# Antibody substitutions around a loop tyrosine of GroES

A tyrosine in a loop of the co-chaperonin GroES was the most distinctive residue of the site addressed by this antibody Fv. All structures and binding outcomes described here came from computation, not from experiment.

Target sequence: MKLRPLHDRVVIRRSEEETKTAGGIVLPGSAAEKPNRGEVVAVGTGRVLDNGEVRALAVKVGDKVVFGPYSGSNTVKVDGEDLLVMSENEILAVVEA

Starting Fv: VH: QVQLVQSGAEVKKPGSSVKVSCKASGGSIRNFPISWVRQAPGQGLEWMGWINAFNGGRNYAQKFQGRVIITADESSNTAYMELNSLKSEDTAVYYCAKVGNDESSGNPFDYGVGLDIWGQGTMVTVSS VL: DIVLTQTPLSLPVSLGDQASISCRSSQSYVDQFGYEQLHWYLQKPGQSPKLLIYKASNRFSGVPDRFSGSGSGTDFTLKISRVEAEDLGVYFCSQEGYRGIFTFGAGTKLELK

A model of the two together, with the target as the first chain:
């Protein structure tokens, strides 16, 4: 199954980051909270402007992004993997190498 | 300046429900998430959940999952916290608080400043 | 399960003393930009909590410079360089975690000897 986001929506695969306990023990990725970072795996066709024209989104597939903790994103399970669907305007930045 | 004004104190019987209101002024509740925190008499602070009226997002503390319902009404600029199946240990002051954003970033979704504005609190007493 | 342990739970002082309060978290957490999401609040008697320090070391607007926060990872400290009467009350550390989950320490009561 594949998600095709509509309009200004973006599909994100969250990054996995390690967390440490007070004793310095590294928690496994499956046991740890996932960060508010991820990689864009699909983008919508763009934002439809008042004049009917479509503005391309500022992010593209492959971009590594950061987003906020209070997003209204929906988690959708696709082939056993949880993905996020959110509006472009809830993405704060693209991480550049 | 944003201000949060809560509904008045309530006395409830065990097994009943309470719904506390939190009315914002000086800013729209679409502009910031509202978080709910309670404090039993002589005790510390306990987070209950939040709502973000802008995007419809919400999250509840696991302890309250299934008993708490947090909502927002944009037309009245008011957030609500409803706690069901009340027990005597639910006797507490219930606070609503604004989730702060870091205005220095220029992005209204750049939170992480903590709870910067608090309501006055609502005492809920659960007794037979 | 994140637990914040504050020490001491009660801190008797004289006005003008330096005060130091410790907060240890059971797990580290940084936000999406790499900043510590550890905050400090003061609750004066009969009042709502008020934000003092955010992201470990940043003073909130209107907070006097006698308050300072420090620390990283799992160990954090709040210091008051010269305690004034208006500083008395209960201090809470708090971690603003993933998905906006807040955890609070048990509190430290700053009180006169």
């Amino acid at each position: 199954m594949k998600l095709r986001p509509l309009h200004d929506r973006v599909v994100i695969r969250r990054s996995e980051e390690e967390t440490k306990t007070a004793g310095g023990i590294v928690l496994p990725g499956s046991a740890a909270e996932k960060p508010n970072r991820g990689e864009v795996v699909a983008v919508g066709t763009g934002r439809v402007l008042d004049n009917g024209e479509v503005r391309a989104l500022a992010v593209k597939v492959g971009d590594k992004v950061v987003f906020g903790p209070y997003s209204g994103s929906n988690t959708v399970k696709v082939d056993g993997e949880d993905l996020l669907v959110m509006s472009e305007n809830e993405i704060l930045a693209v991480v550049e190498a | 300046q944003v201000q949060l004004v809560q509904s008045g104190a309530e006395v409830k019987k065990p097994g009943s429900s309470v719904k506390v209101s939190c009315k914002a002024s000086g800013g729209s509740i679409r502009n910031f998430p509202i978080s709910w925190v309670r404090q039993a008499p002589g005790q510390g602070l306990e987070w209950m959940g939040w709502i973000n009226a802008f995007n419809g997002g919400r999250n509840y503390a696991q302890k309250f999952q299934g008993r708490v319902i947090i909502t927002a009404d944009e037309s009245s600029n008011t957030a609500y916290m409803e706690l069901n199946s009340l027990k005597s240990e639910d006797t507490a002051v219930y606070y609503c608080a604004k989730v702060g954003n870091d205005e220095s970033s220029g992005n209204p979704f750049d939170y992480g400043v903590g709870l910067d504005i608090w309501g006055q609190g609502t005492m809920v007493t659960v007794s037979s | 399960d994140i637990v914040l342990t504050q020490t001491p739970l009660s801190l008797p002082v004289s006005l003008g003393d330096q005060a130091s309060i410790s907060c240890r978290s059971s797990q580290s957490y940084v936000d999406q930009f790499g900043y510590e999401q550890l905050h400090w609040y003061l609750q004066k008697p009969g009042q709502s909590p008020k934000l003092l320090i955010y992201k470990a070391s940043n003073r909130f607007s209107g907070v006097p410079d006698r308050f300072s926060g420090s620390g990283s990872g799992t160990d954090f400290t709040l210091k008051i360089s010269r305690v004034e009467a208006e500083d008395l009350g209960v201090y809470f550390c708090s971690q603003e975690g993933y998905r906006g989950i807040f955890t609070f320490g048990a509190g430290t009561k700053l009180e006169l000897k």

Numbering runs sequentially along each chain, without an antibody numbering scheme.

In the starting model, that tyrosine, target Y70, lay against heavy-chain P33, W50, V99 and Y111. Light-chain E96 hydrogen-bonded to it, while heavy-chain N52 and N55 bonded to its backbone. Nearby, light-chain F33 rested on target V66 and L92, and light-chain Y98 met target R14, E33, K34 and N36. Each variant was built on the template, meaning the best design so far, and compared with it.

## 1. Heavy-chain V99->W/F109->Y

Given heavy-chain V99->W/F109->Y, the model expected diminished binding. In the template, these CDR-H3 residues touched target Y70 and N89, respectively. The variant could not be placed reliably, so its contacts were unknown. Tryptophan may have crowded Y70, although the new hydroxyl at 109 could also have mattered.

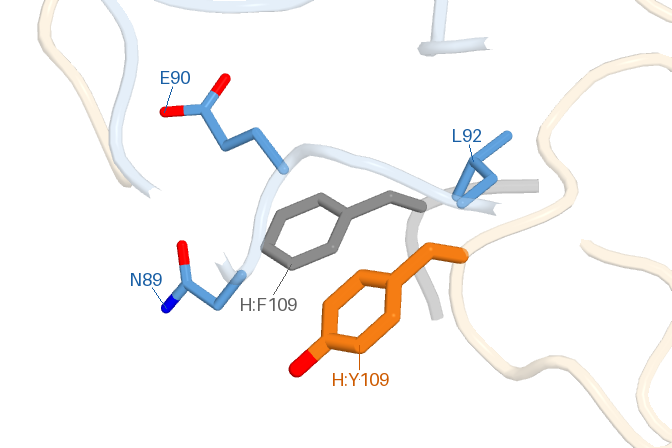
Heavy-chain F109->Y, overlaid on the template's pose near target N89, E90 and L92, with the old side chain gray, the new one orange and target residues blue. In every panel, a dashed line is a polar contact in that particular model; only those that persist from model to model count as bonds in the text.

## 2. Light-chain E96->K

Predicted binding, given light-chain E96->K, dropped. This CDR-L3 glutamate had hydrogen-bonded to target Y70, and no dependable pose emerged with lysine. A carboxylate readily accepts a bond from a tyrosine hydroxyl, which lysine's positively charged tip cannot do, and that probably explained the loss.

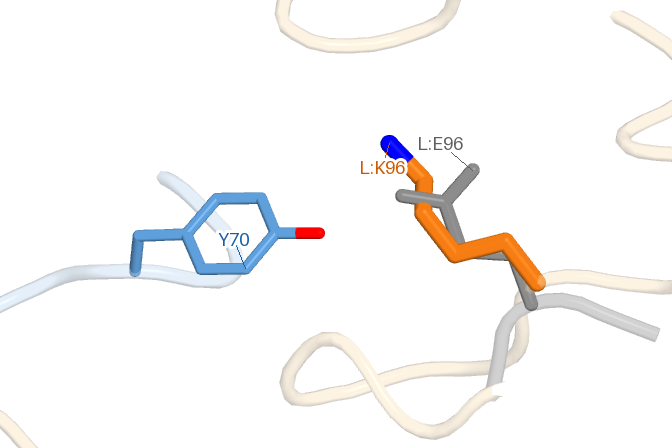
Light-chain E96->K beside target Y70.

## 3. Heavy-chain V99->Y/light-chain R99->W

The predicted affinity conferred by heavy-chain V99->Y/light-chain R99->W trailed that of the template. The valine had contacted target Y70, while the CDR-L3 arginine only grazed target P69, S71 and S73. The variant's pose was uncertain. Bulk beside Y70 was again a suspect, but the tryptophan could not be excluded.

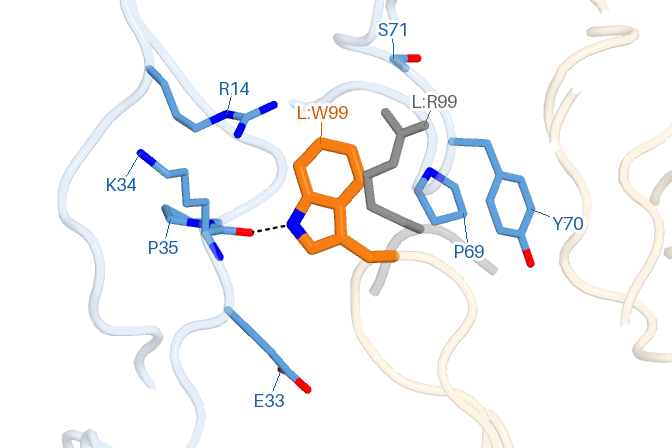
Light-chain R99->W among target R14, E33, K34, P69 and Y70.

## 4. Light-chain R99->Y

With light-chain R99->Y, the model expected improved binding. Where arginine had made only glancing contact, tyrosine lay against target R14 and hydrogen-bonded to the K34 backbone. An aromatic ring plausibly suited R14 better than another positive charge did.

The pose also shifted. Heavy-chain F54 gained contact with target E90, and heavy-chain D110 with target L92. Heavy-chain N55 left target G72 and formed a backbone hydrogen bond to target N74. This variant became the template.

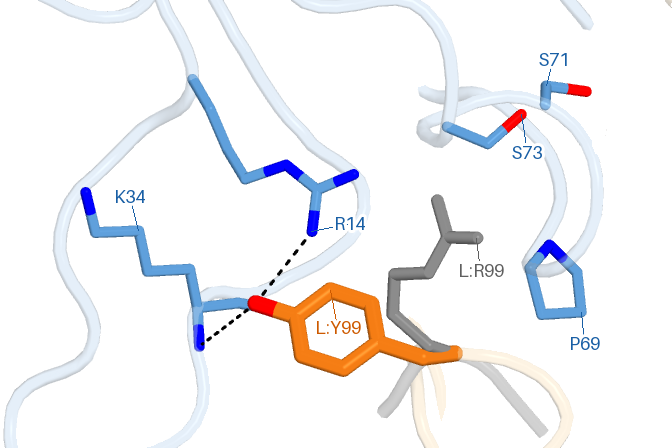
Light-chain R99->Y with target R14, K34, P69, S71 and S73.

## 5. Heavy-chain N101->R

After heavy-chain N101->R, computed binding fell. This CDR-H3 asparagine had no lasting contact with GroES, and the variant could not be positioned with confidence, so contacts did not explain the result.

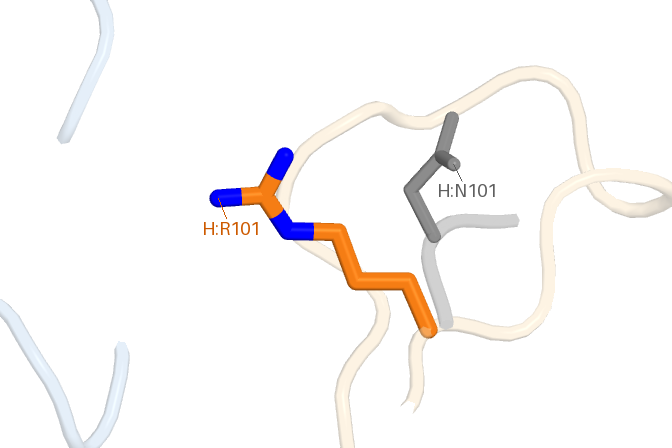
Heavy-chain N101->R, with no target residue close enough to draw.

## 6. Heavy-chain F109->W/light-chain Y98->V

The affinity predicted for heavy-chain F109->W/light-chain Y98->V fell short of the template's. F109 had rested on target N89 and E90. Y98, in CDR-L3, had spread across target E17, E33, K34 and P35, with a backbone hydrogen bond to N36. No reliable pose remained. Valine may have been too small to cover that surface, or tryptophan too large at 109.

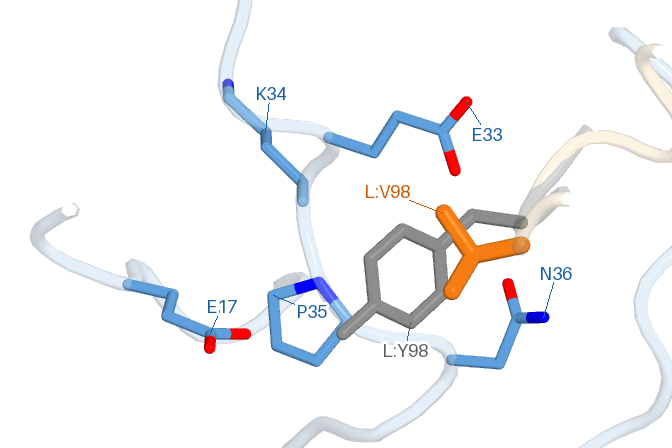
Light-chain Y98->V with target E17, E33, K34, P35 and N36.

## 7. Heavy-chain F54->N

Given heavy-chain F54->N, the model expected weaker binding. The CDR-H2 phenylalanine had lain over target S87 and E90, whereas the variant's placement was uncertain. Although those target residues are polar, a broad ring apparently suited them better than a small amide.

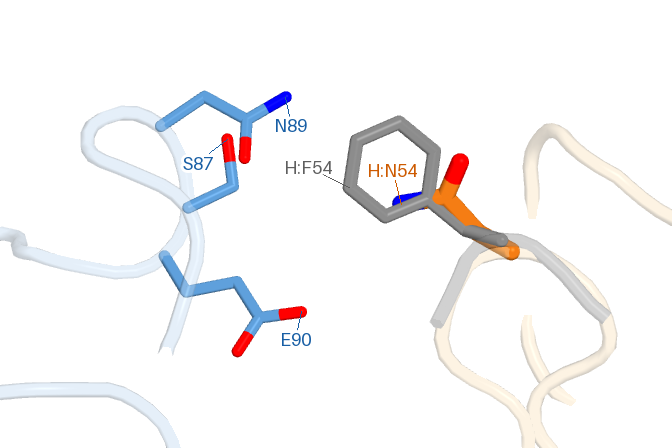
Heavy-chain F54->N near target S87, N89 and E90.

## 8. Heavy-chain Y111->F/light-chain Y98->W

Predicted binding, given heavy-chain Y111->F/light-chain Y98->W, rose. F111 in CDR-H3 kept the contact with target Y70, suggesting that the hydroxyl was dispensable. W98 retained target E33, K34 and P35 and the backbone bond to N36, though not E17 in this model. Its larger ring may have covered the loop better, but neither substitution was tested alone. Both were carried forward.

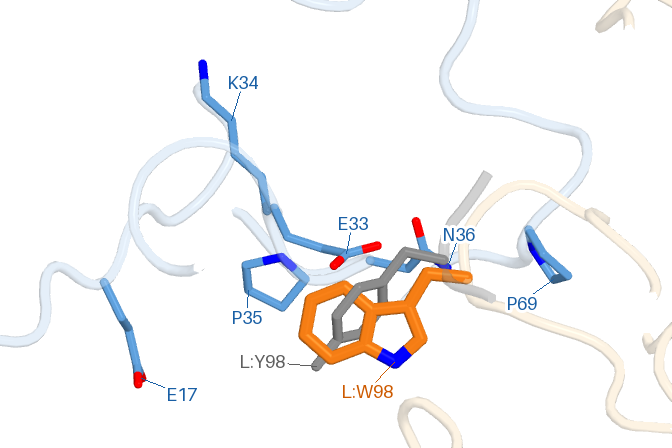
Light-chain Y98->W with target E17, E33, K34, P35 and N36.

## 9. Heavy-chain P33->L/N107->D

The computed affinity conferred by heavy-chain P33->L/N107->D lay far below the template's. P33 in CDR-H1 had bordered target Y70, while N107 in CDR-H3 merely brushed target I91 and L92. The variant had no trustworthy pose. Leucine might have disturbed the fit around Y70, or aspartate might have put charge too near nonpolar side chains.

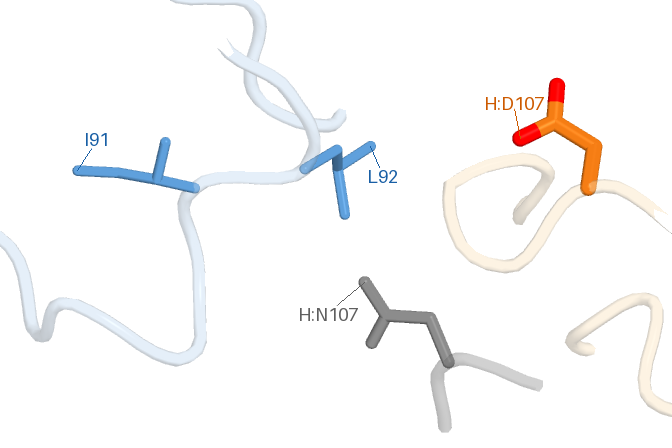
Heavy-chain N107->D, overlaid on the template's pose near target I91 and L92.

## 10. Heavy-chain P33->W/G57->N

With heavy-chain P33->W/G57->N, the model expected greatly diminished binding. Besides replacing the proline against target Y70, this variant added a side chain where a CDR-H2 glycine had skimmed target S73. The complex could not be modelled confidently. Either substitution could have caused crowding or altered a loop's shape.

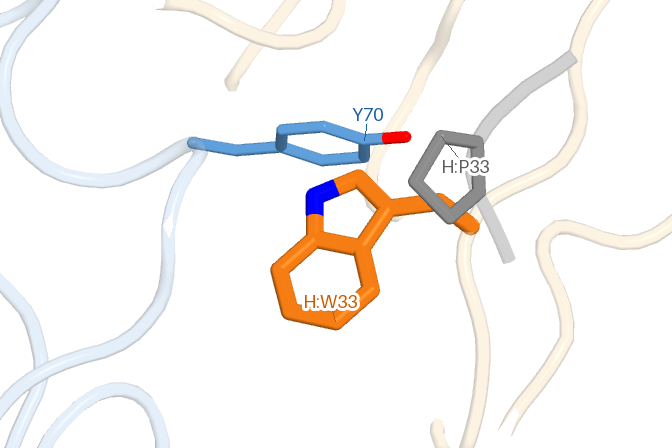
Heavy-chain P33->W beside target Y70.

## 11. Heavy-chain V99->A/D110->N

Modelled binding, given heavy-chain V99->A/D110->N, increased. A99 still touched target Y70, and N110 still touched target L92, so the contact partners did not explain the gain. Alanine may have given Y70 more room, consistent with the setbacks in variants carrying large rings there. A neutral amide may also have suited the leucine better than a charge. The pair joined the template.

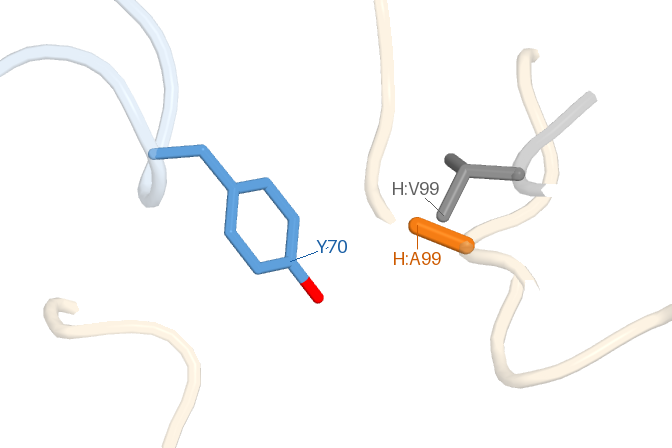
Heavy-chain V99->A beside target Y70.

## 12. Light-chain S28->N/Y99->D

The affinity expected from light-chain S28->N/Y99->D trailed the template's. Position 28 in CDR-L1 had no stable target contact before or after. D99 lost the tyrosine's packing against target R14 and E33 and its bond to the K34 backbone, and only grazed target P69. The short acidic side chain therefore seemed the likelier cause.

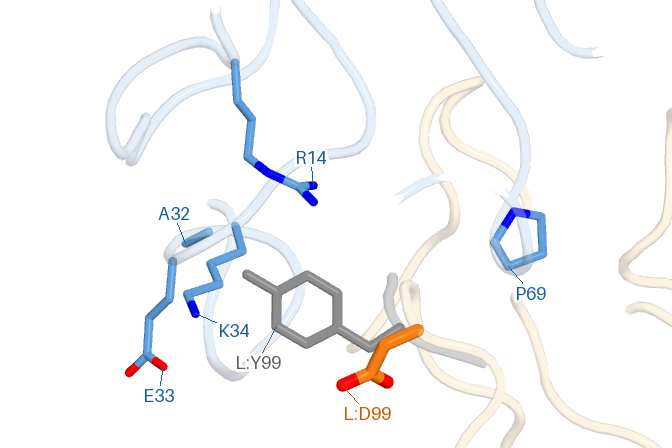
Light-chain Y99->D with target R14, E33, K34 and P69.

## 13. Heavy-chain G57->H/light-chain W98->I

Given heavy-chain G57->H/light-chain W98->I, the model expected much weaker binding. The glycine had lightly touched target S73, and the tryptophan had covered target E33, K34 and P35. No dependable pose was found. Losing an aromatic at 98 echoed variant 6, and replacing G57 echoed variant 10, so both remained suspects.

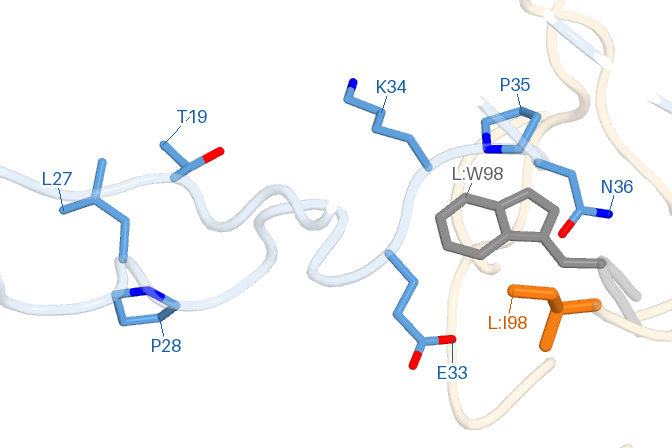
Light-chain W98->I with target E33, K34, P35 and N36.

## 14. Light-chain F60->Y

Predicted binding, given light-chain F60->Y, stayed about level. Neither ring at this CDR-L2 position made sustained contact with GroES, so the added hydroxyl presumably had little to act on. The template was kept.

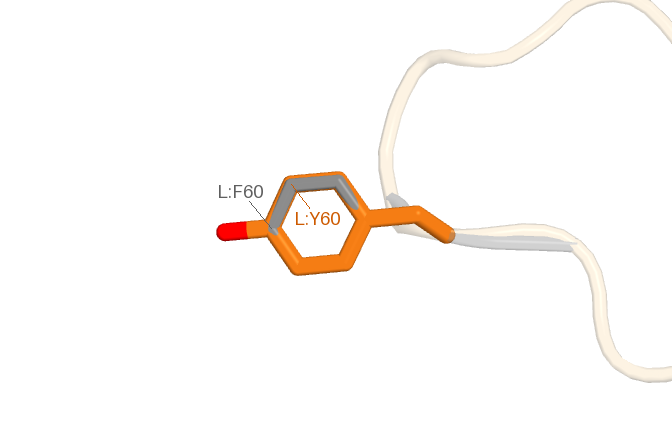
Light-chain F60->Y, with the template overlaid on the variant's pose and no target residue close enough to draw.

## 15. Heavy-chain F54->I/light-chain S28->T

The computed affinity conferred by heavy-chain F54->I/light-chain S28->T was below the template's. I54 lost the phenylalanine's contact with target S87 and E90, while position 28 still had no steady partner. Together with variant 7, this suggested that 54 needed the ring's reach and flat shape, beyond hydrophobicity alone.

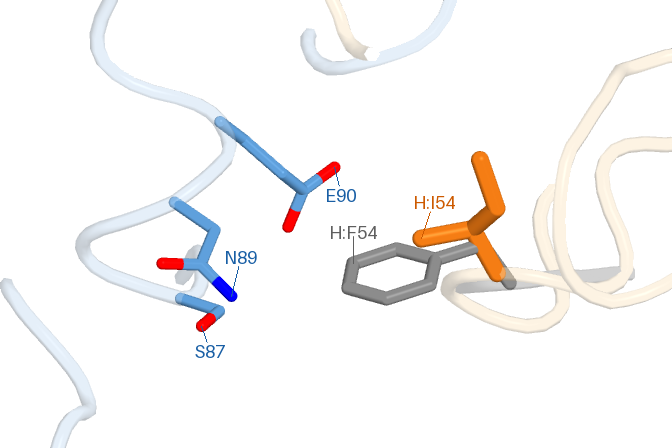
Heavy-chain F54->I near target S87, N89 and E90.

## 16. Heavy-chain G112->N/light-chain I101->N

With heavy-chain G112->N/light-chain I101->N, the model expected stronger binding. Neither position, in CDR-H3 and CDR-L3 respectively, contacted GroES consistently before or after. An indirect effect on loop shape was possible, but the contacts offered no explanation. Both substitutions were kept.

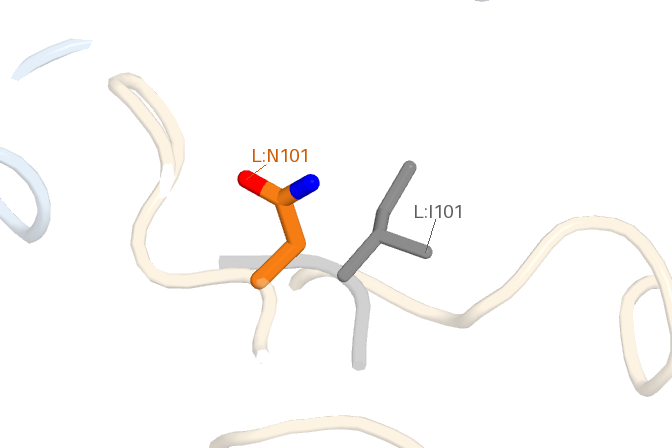
Light-chain I101->N, with no target residue close enough to draw.

## The best design and what the predictions favored

Variant 16 was the best overall, with a confidently modelled interface and predicted binding far better than at the start. It carried heavy-chain V99->A/D110->N/Y111->F/G112->N and light-chain Y98->W/R99->Y/I101->N.

Final Fv: VH: QVQLVQSGAEVKKPGSSVKVSCKASGGSIRNFPISWVRQAPGQGLEWMGWINAFNGGRNYAQKFQGRVIITADESSNTAYMELNSLKSEDTAVYYCAKAGNDESSGNPFNFNVGLDIWGQGTMVTVSS VL: DIVLTQTPLSLPVSLGDQASISCRSSQSYVDQFGYEQLHWYLQKPGQSPKLLIYKASNRFSGVPDRFSGSGSGTDFTLKISRVEAEDLGVYFCSQEGWYGNFTFGAGTKLELK

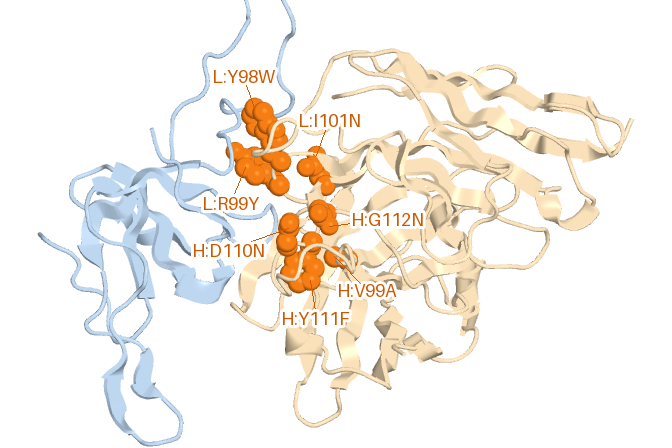
The final complex, with the target pale blue, the binder pale orange and side chains that differ from the start shown as orange spheres.

The predictions favored enclosing target Y70 with compact heavy-chain P33 and A99 and aromatic W50 and F111. Light-chain E96 supplied a hydrogen-bond acceptor, and the amides of heavy-chain N52 and N55 held the Y70 backbone.

On the flanks, they favored rings: light-chain W98 across target E17 and E33 to P35, light-chain Y99 against target R14 and the K34 backbone, and heavy-chain F54 over target S87 and E90. Heavy-chain F109 met target N89, neutral heavy-chain N110 met target L92, and the unchanged light-chain Q32 and F33 covered target V66.

The clearest things to avoid, according to the predictions, were lysine at light-chain 96, arginine at heavy-chain 101, and giving up the ring at heavy-chain 54 or light-chain 99. With less certainty, because these substitutions came only in pairs, they also disfavored larger side chains at heavy-chain 33, 57, 99 and 109, and branched aliphatic ones at light-chain 98.